# Design review of a minibinder against a chemosensory protein

This site on the chemosensory protein posed a problem of mixed chemistry. Small hydrophobic side chains lay among acidic residues, polar amides and an arginine, so a binder had to cover nonpolar surface without burying the neighboring charges unpaired. No experimental measurements were involved: the structures and binding effects were all computational predictions.

Target sequence: MKCIYVLSFLLALAAVQAEDKYSTENDNLDIDAVVANVDTLTNFVACFVDQEPCDAVAADFKKDIQEAVTTRCAKCTDAQKHIFYKFILGLKEELPRGYEEFRRKYDPENKHFSALENAVSPA

Starting binder, 72 residues: LEELLKLPGLTKKEKQILRFIIRYVKRHPNLSFDEYVEKFAQFFPASYMDVMKKLLKAVLAAKKKSKKKKKQ

A model of the two together, with the target as the first chain:
Amino acid sequence: MKCIYVLSFLLALAAVQAEDKYSTENDNLDIDAVVANVDTLTNFVACFVDQEPCDAVAADFKKDIQEAVTTRCAKCTDAQKHIFYKFILGLKEELPRGYEEFRRKYDPENKHFSALENAVSPA
Amino acid sequence: LEELLKLPGLTKKEKQILRFIIRYVKRHPNLSFDEYVEKFAQFFPASYMDVMKKLLKAVLAAKKKSKKKKKQ
Repeated sequence: MKCIYVLSFLLALAAVQAEDKYSTENDNLDIDAVVANVDTLTNFVACFVDQEPCDAVAADFKKDIQEAVTTRCAKCTDAQKHIFYKFILGLKEELPRGYEEFRRKYDPENKHFSALENAVSPA
Repeated sequence: LEELLKLPGLTKKEKQILRFIIRYVKRHPNLSFDEYVEKFAQFFPASYMDVMKKLLKAVLAAKKKSKKKKKQ
């Protein structure tokens, strides 16, 4: 009874702390592996820009991208900032046309991406 | 189609591109060669396109052979 109550309390605390953050279900994504594989990288960006269907992992990230862009990733965990930074860098390096499609969809007036990139960059 | 990934002489990058093409052709089976190329150009840099065209031709040829075998 007490162990169940303590476990429920800890889960509730985690839920409260995550309330202002996006779902952490995919925070363990190996983003370095994603950006190193042009097939995988293209599938992510094509999903994000509505060109191809999303798998479960991509769909989870996609639902929050527009808000993250406009808020400078204010609700992102540190892992999510790292993932976003590496994803943007990988697009610029490997798929510059895909990067442009991504920017055009989520920041068509080019108002947010510079501030976003600074906010998700490592210190 | 996945048997093409076992061909000798493919670089790591070429295998990645080939995996993408195989998946894309399976998902969008009724496009022309030119329509596939137009779609690939939306994301892939121009420097990839000669390789992508060669790999696409191989995929489409293998698909045609596979269809022939199954109908017999």

Along the binder's second helix, Lys13, Arg23 and Arg27 formed salt bridges with target Glu94, Asp39 and Glu52, respectively, while Gln16 and Phe20 lay against the target between Asn37 and Thr42. Binder Phe43, on the third helix, and Phe44, in the following loop, covered the nonpolar surface. Each mutant was compared with the parent sequence, meaning the best design up to that point.

## The second helix and the edge of the third

The first mutant carried histidine in place of Arg23 and tyrosine in place of both Ala41 and Gln42. Predicted affinity fell. The tyrosines added packing against target Arg97, Gln51 and Glu101, but His23 offered target Asp39 only a hydrogen bond where arginine had made a salt bridge. The loss of that charge pair may have outweighed the new packing.

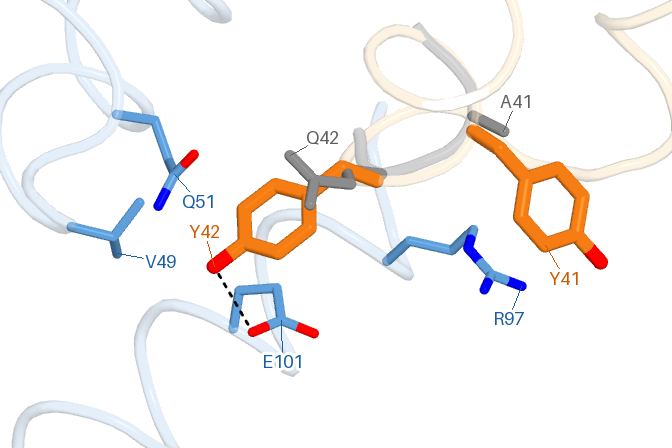
Tyrosine in place of binder Ala41 and Gln42 near target Gln51, Arg97 and Glu101, with old side chains gray, new ones orange and target residues blue. Throughout, dashed lines are the polar contacts of just the one model drawn; the discussion ignores those that don't recur across predictions.

Methionine in place of Gln16, on its own, was strongly disfavored by the calculation. Glutamine had rested against target Asn37 and Val38 and hydrogen-bonded to the Val38 backbone, whereas the mutant could not be placed reliably. Methionine is similar in size but lacks the amide, which suggested that the hydrogen bond helped position the helix.

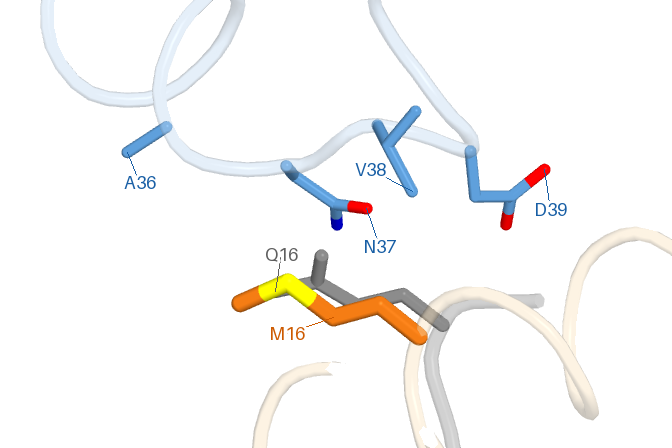
Methionine in place of binder Gln16, beside target Asn37 and Val38.

With alanine in place of Arg19, leucine in place of Phe20 and phenylalanine in place of Tyr48, predicted affinity fell. Leu20 still reached target Asp39 and Thr42, and the other substituted positions had only grazed the target. However, binder Phe43 and Phe44 lost contact with target Thr42, and Lys13 with target Val38, perhaps because the binder sat differently.

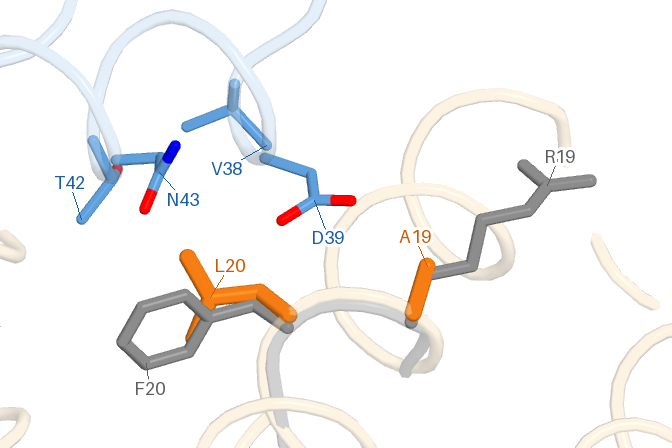
Leucine in place of binder Phe20 and alanine in place of Arg19, near target Asp39 and Thr42.

## The loop after the third helix

Lysine in place of Gln42, tyrosine in place of Phe44 and arginine in place of Tyr48 were together strongly disfavored by the calculation. No dependable bound arrangement emerged. Phe44 had covered target Val38, Thr42 and Leu95, where an added hydroxyl might have been costly to bury, though the new positive charges could also have contributed.

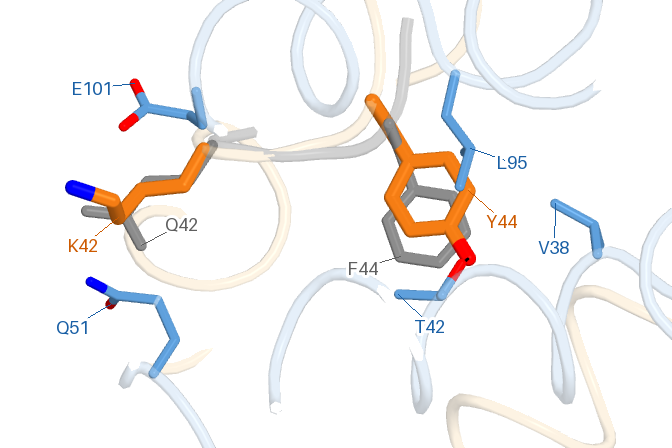
Tyrosine in place of binder Phe44 and lysine in place of Gln42, with target Val38, Thr42, Gln51, Leu95 and Glu101.

The next mutant had lysine in place of Gln16, asparagine in place of Arg23, arginine in place of Pro45 and tryptophan in place of Ala46. Predicted affinity fell steeply, and the binder's position became uncertain. Binder Pro45 and Ala46 had been peripheral, so removing the partners of the target's Val38 backbone and Asp39 side chain seemed the likelier cause.

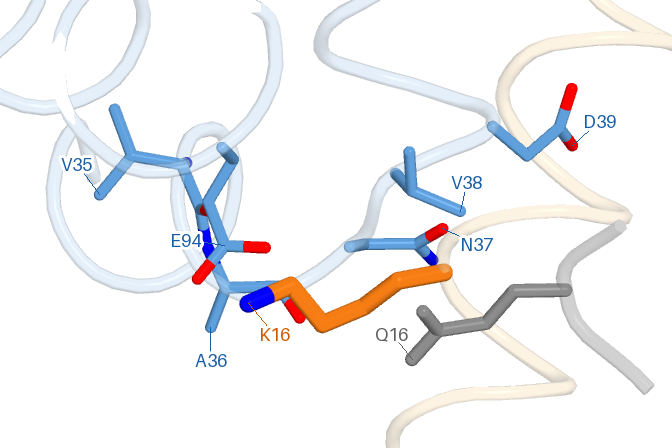
Lysine in place of binder Gln16, laid onto the parent's pose near target Asn37, Val38 and Asp39.

## The central nonpolar patch and the adjoining target loop

Threonine in place of Arg27, asparagine in place of His28, methionine in place of Gln42 and glutamine in place of Phe43 brought a large fall in predicted affinity. Arg27 and His28 had engaged target Glu52, and Phe43 had covered a patch including target Val45, Ala46 and Val49. A polar amide probably suited that patch poorly, but there was no trustworthy complex to inspect.

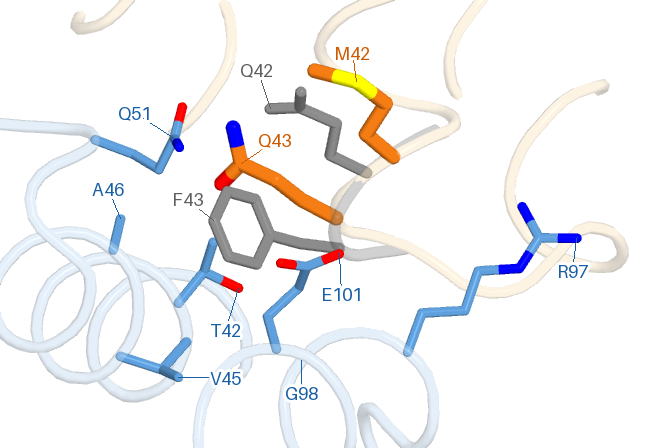
Glutamine in place of binder Phe43 and methionine in place of Gln42, laid onto the parent's pose near target Val45, Ala46, Gln51 and Glu101.

Valine in place of Tyr24, asparagine in place of Arg27, leucine in place of Phe43 and alanine in place of Val51 were together favored by the calculation. Leu43 covered less of the patch but made a backbone-to-backbone hydrogen bond with target Gly98. Asn27 hydrogen-bonded to target Glu52, while binder Lys39 took over the salt bridge and also bonded to the backbone of target Gln51. Val24 only brushed the target, and Ala51 had no lasting contact. Smaller side chains may have let the third helix settle better, although none was tested alone. This mutant became the parent sequence.

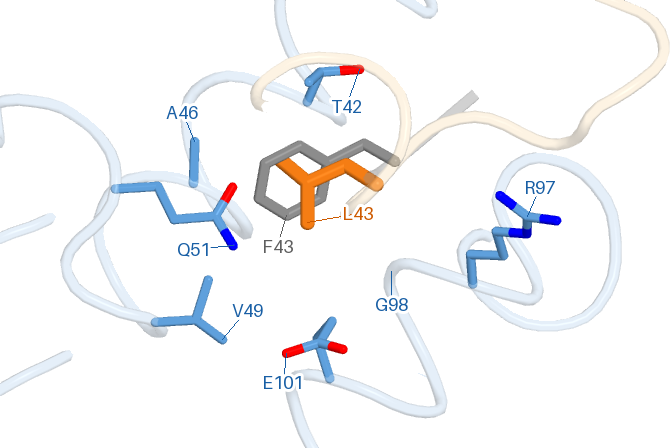
Leucine in place of binder Phe43, among target Ala46, Gln51, Gly98 and Glu101.

On this new parent, leucine in place of Ile17, phenylalanine in place of Leu43, tyrosine in place of Phe44 and arginine in place of Tyr48 made predicted affinity fall sharply. The mutant found no convincing placement. In the parent, Phe44 had lain against target Thr42 and Leu95, and Tyr48 had hydrogen-bonded to target Glu94. Tyr44 and Arg48 had now appeared together in two disfavored mutants, which cast suspicion on the pair without separating them.

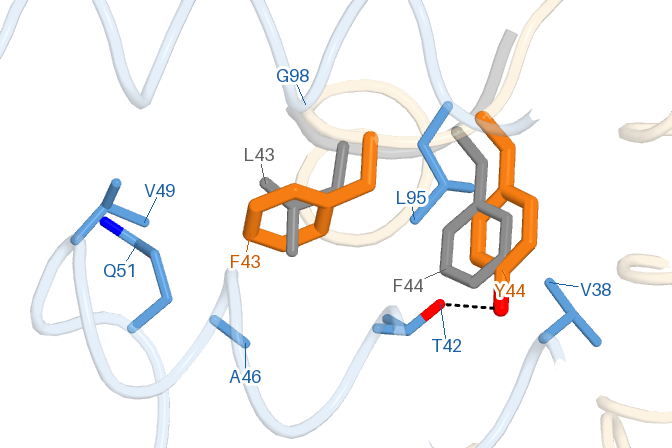
Phenylalanine in place of binder Leu43 and tyrosine in place of Phe44, near target Thr42, Ala46, Val49 and Leu95.

## The charged rim

Leucine in place of Gln42, glutamate in place of Ala46 and asparagine in place of Lys71 made predicted affinity rise. Leu42 gave up a hydrogen bond to target Gln51 but lay against both that residue and target Glu101, plausibly using their nonpolar stems. Glu46, on the fourth helix, formed a salt bridge with target Arg97, while position 71 stayed out of steady contact. Their separate contributions were unknown, and all three substitutions passed into the parent sequence.

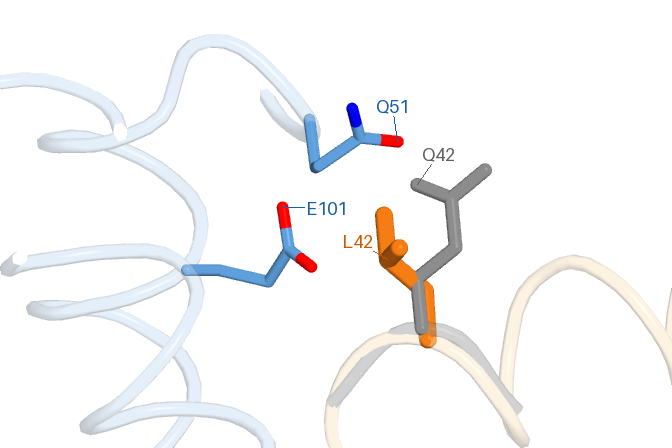
Leucine in place of binder Gln42, beside target Gln51 and Glu101.

Aspartate in place of Arg23 was strongly disfavored by the calculation. The salt bridge to target Asp39 gave way to a close approach of negative charges, and binder Leu42 lost its packing against target Gln51. As the only substitution, it gave good reason to infer that charge mattered here.

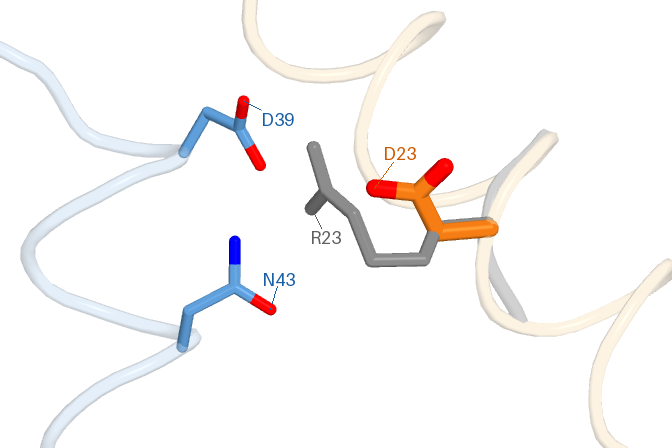
Aspartate in place of binder Arg23, near target Asp39 and Asn43.

## The target helix from Asp39 to Val49

With tyrosine in place of Phe20, leucine in place of Arg23, tryptophan in place of Leu43 and histidine in place of Glu46, predicted affinity fell a long way. Tryptophan spread across the nonpolar patch, and Tyr20 reached target Asp39 and Asn43, but the salt bridges to target Asp39 and Arg97 disappeared. Broader packing apparently did not compensate.

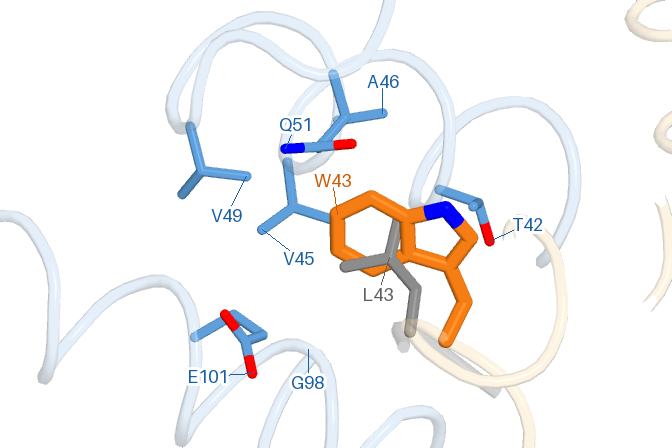
Tryptophan in place of binder Leu43, with target Thr42, Val45, Ala46 and Val49.

Tyrosine in place of Leu43, with nothing else changed, was strongly disfavored by the calculation. The ring touched target Thr42, Val45, Ala46 and Gln51, but the backbone hydrogen bond to target Gly98 was gone, and binder positions 42 and 43 both lost target Glu101. The aromatic ring seemed to gain surface at the expense of the third helix's fit.

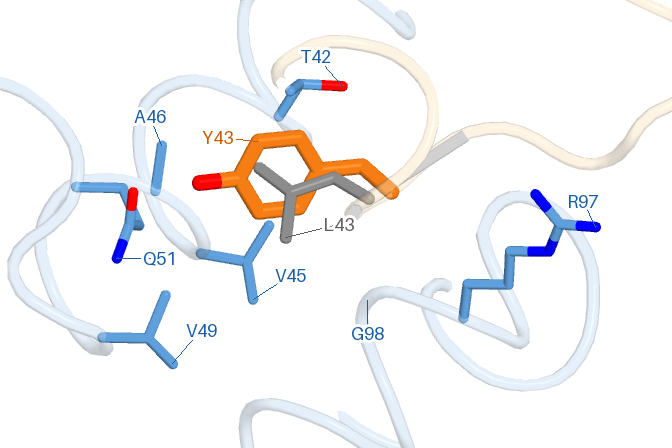
Tyrosine in place of binder Leu43, near target Val45, Ala46, Gln51 and Gly98.

Another mutant combined serine in place of Gln16, lysine in place of Phe20 and methionine in place of Leu43. Predicted affinity fell steeply, leaving no well-defined complex. Serine may have been too short to reach the backbone of target Val38, and lysine put a charge where a ring had covered target Thr42. Methionine's own effect could not be judged.

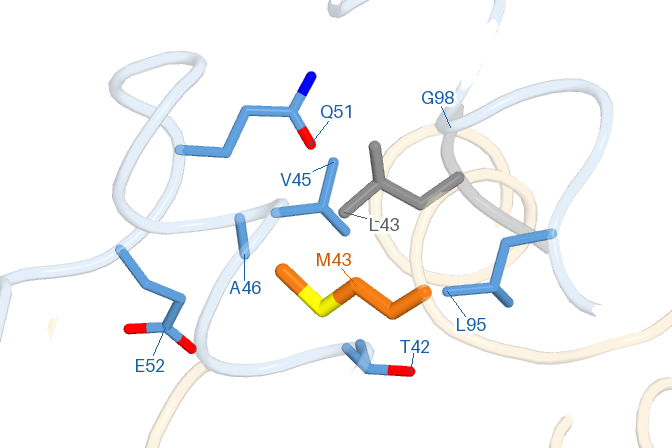
Methionine in place of binder Leu43, with target Thr42, Val45, Ala46 and Gly98.

Valine in place of Phe20, tyrosine in place of Arg23 and arginine in place of Asn27 were heavily disfavored by the calculation. The binding geometry was unresolved. Arginine at position 27 had paired with target Glu52 in the starting design, so reduced cover of target Thr42 and the missing positive partner for target Asp39 were the more plausible causes.

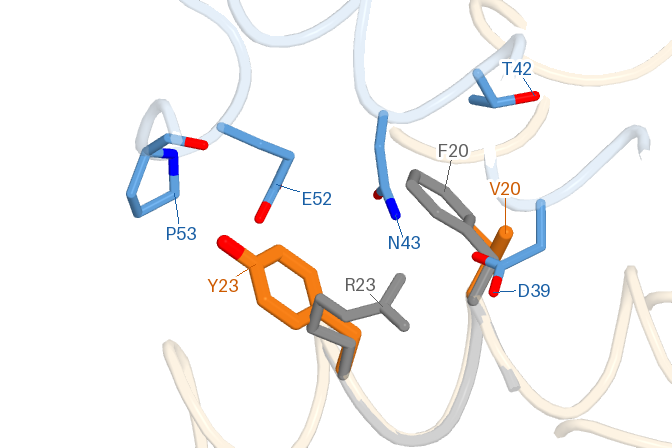
Valine in place of binder Phe20 and tyrosine in place of Arg23, laid onto the parent's pose near target Asp39, Thr42 and Asn43.

Leucine in place of Phe20, aspartate in place of Arg23 and phenylalanine in place of Tyr48 produced a large fall in predicted affinity. The binder could not be located with confidence. Repulsion between Asp23 and target Asp39 may have been enough, and Phe48 also lacked the hydroxyl with which tyrosine could bond to target Glu94.

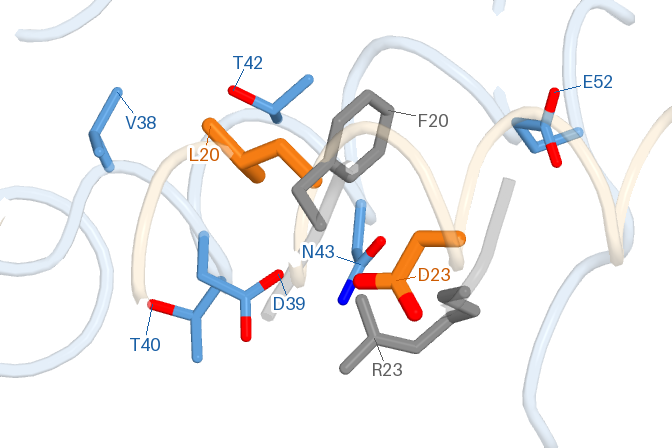
Leucine in place of binder Phe20 and aspartate in place of Arg23, laid onto the parent's pose near target Asp39, Thr42 and Asn43.

## The binder's amino terminus and the central patch

Methionine in place of Leu1 was favored by the calculation and entered the parent sequence. Neither residue made steady contact with the target, so the contacts did not explain the result.

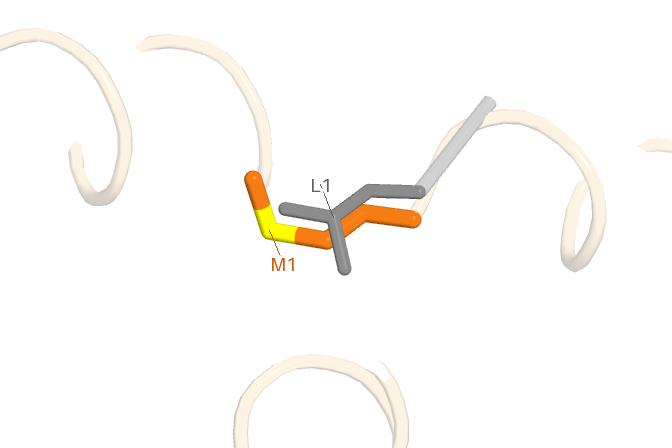
Methionine in place of binder Leu1, with no target residue close enough to be drawn.

With arginine in place of Asn27, phenylalanine in place of Leu43 and alanine in place of Glu46, all returns to starting residues, predicted affinity fell sharply. Arg27 regained its salt bridge to target Glu52. Phe43 covered more of the patch but lacked leucine's backbone bond to target Gly98 and its packing against target Glu101. Glu46 no longer had a steady target contact in this parent, so position 43 was the likeliest cause, in keeping with the tyrosine result.

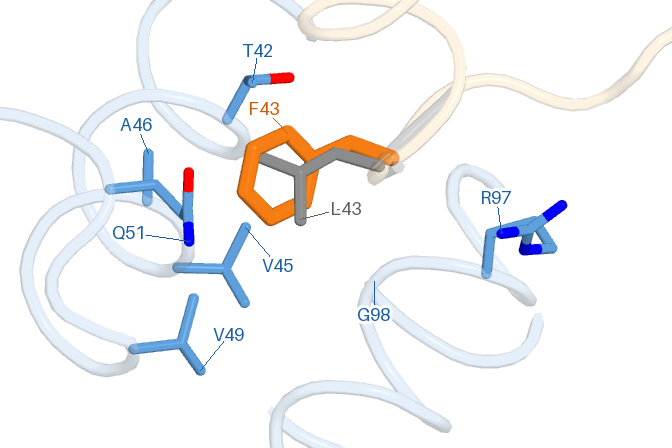
Phenylalanine in place of binder Leu43, among target Val45, Ala46, Val49 and Gly98.

## The interface as a whole

The best design overall was the parent sequence carrying Met1, which the calculation strongly favored over the start and modelled with a confident interface. It also retained Val24, Asn27, Leu42, Leu43, Glu46, Ala51 and Asn71.

Final binder: MEELLKLPGLTKKEKQILRFIIRVVKNHPNLSFDEYVEKFALLFPESYMDAMKKLLKAVLAAKKKSKKKKNQ

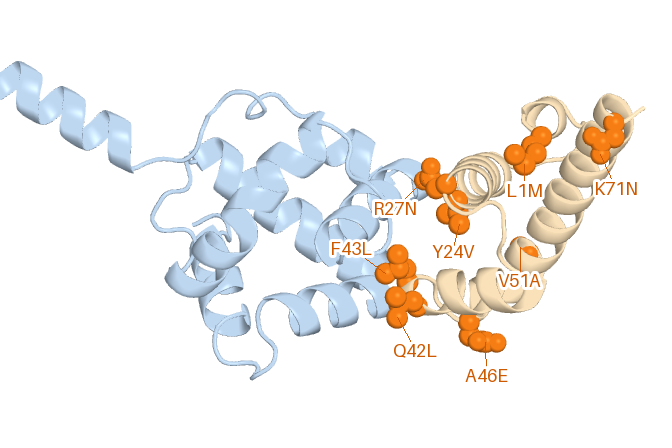
The final complex, with the target pale blue, the binder pale orange and side chains that differ from the start as orange spheres.

On the binder's second helix, the predictions favored an amide at position 16 for the backbone of target Val38, and a long, positively charged side chain at position 23 for target Asp39. Single substitutions supported both. Phenylalanine at position 20, over target Thr42, also appeared preferable, though it was only ever replaced alongside other residues. Binder Lys13 and Tyr48 supplied polar partners for target Glu94, as Asn27, His28 and Lys39 did for target Glu52.

On the third helix and its loop, the predictions favored leucines at positions 42 and 43, with the backbone of the latter bonded to target Gly98, followed by phenylalanine at position 44 against target Thr42 and Leu95. The salt bridge from binder Glu46 did not persist in the final model and appeared less essential.

The predictions argued most clearly against methionine at binder position 16, a negative charge at 23 and a large aromatic ring at 43, and more tentatively against combining Tyr44 with Arg48. At this site they favored matched charges and intact backbone hydrogen bonds over simply covering more surface.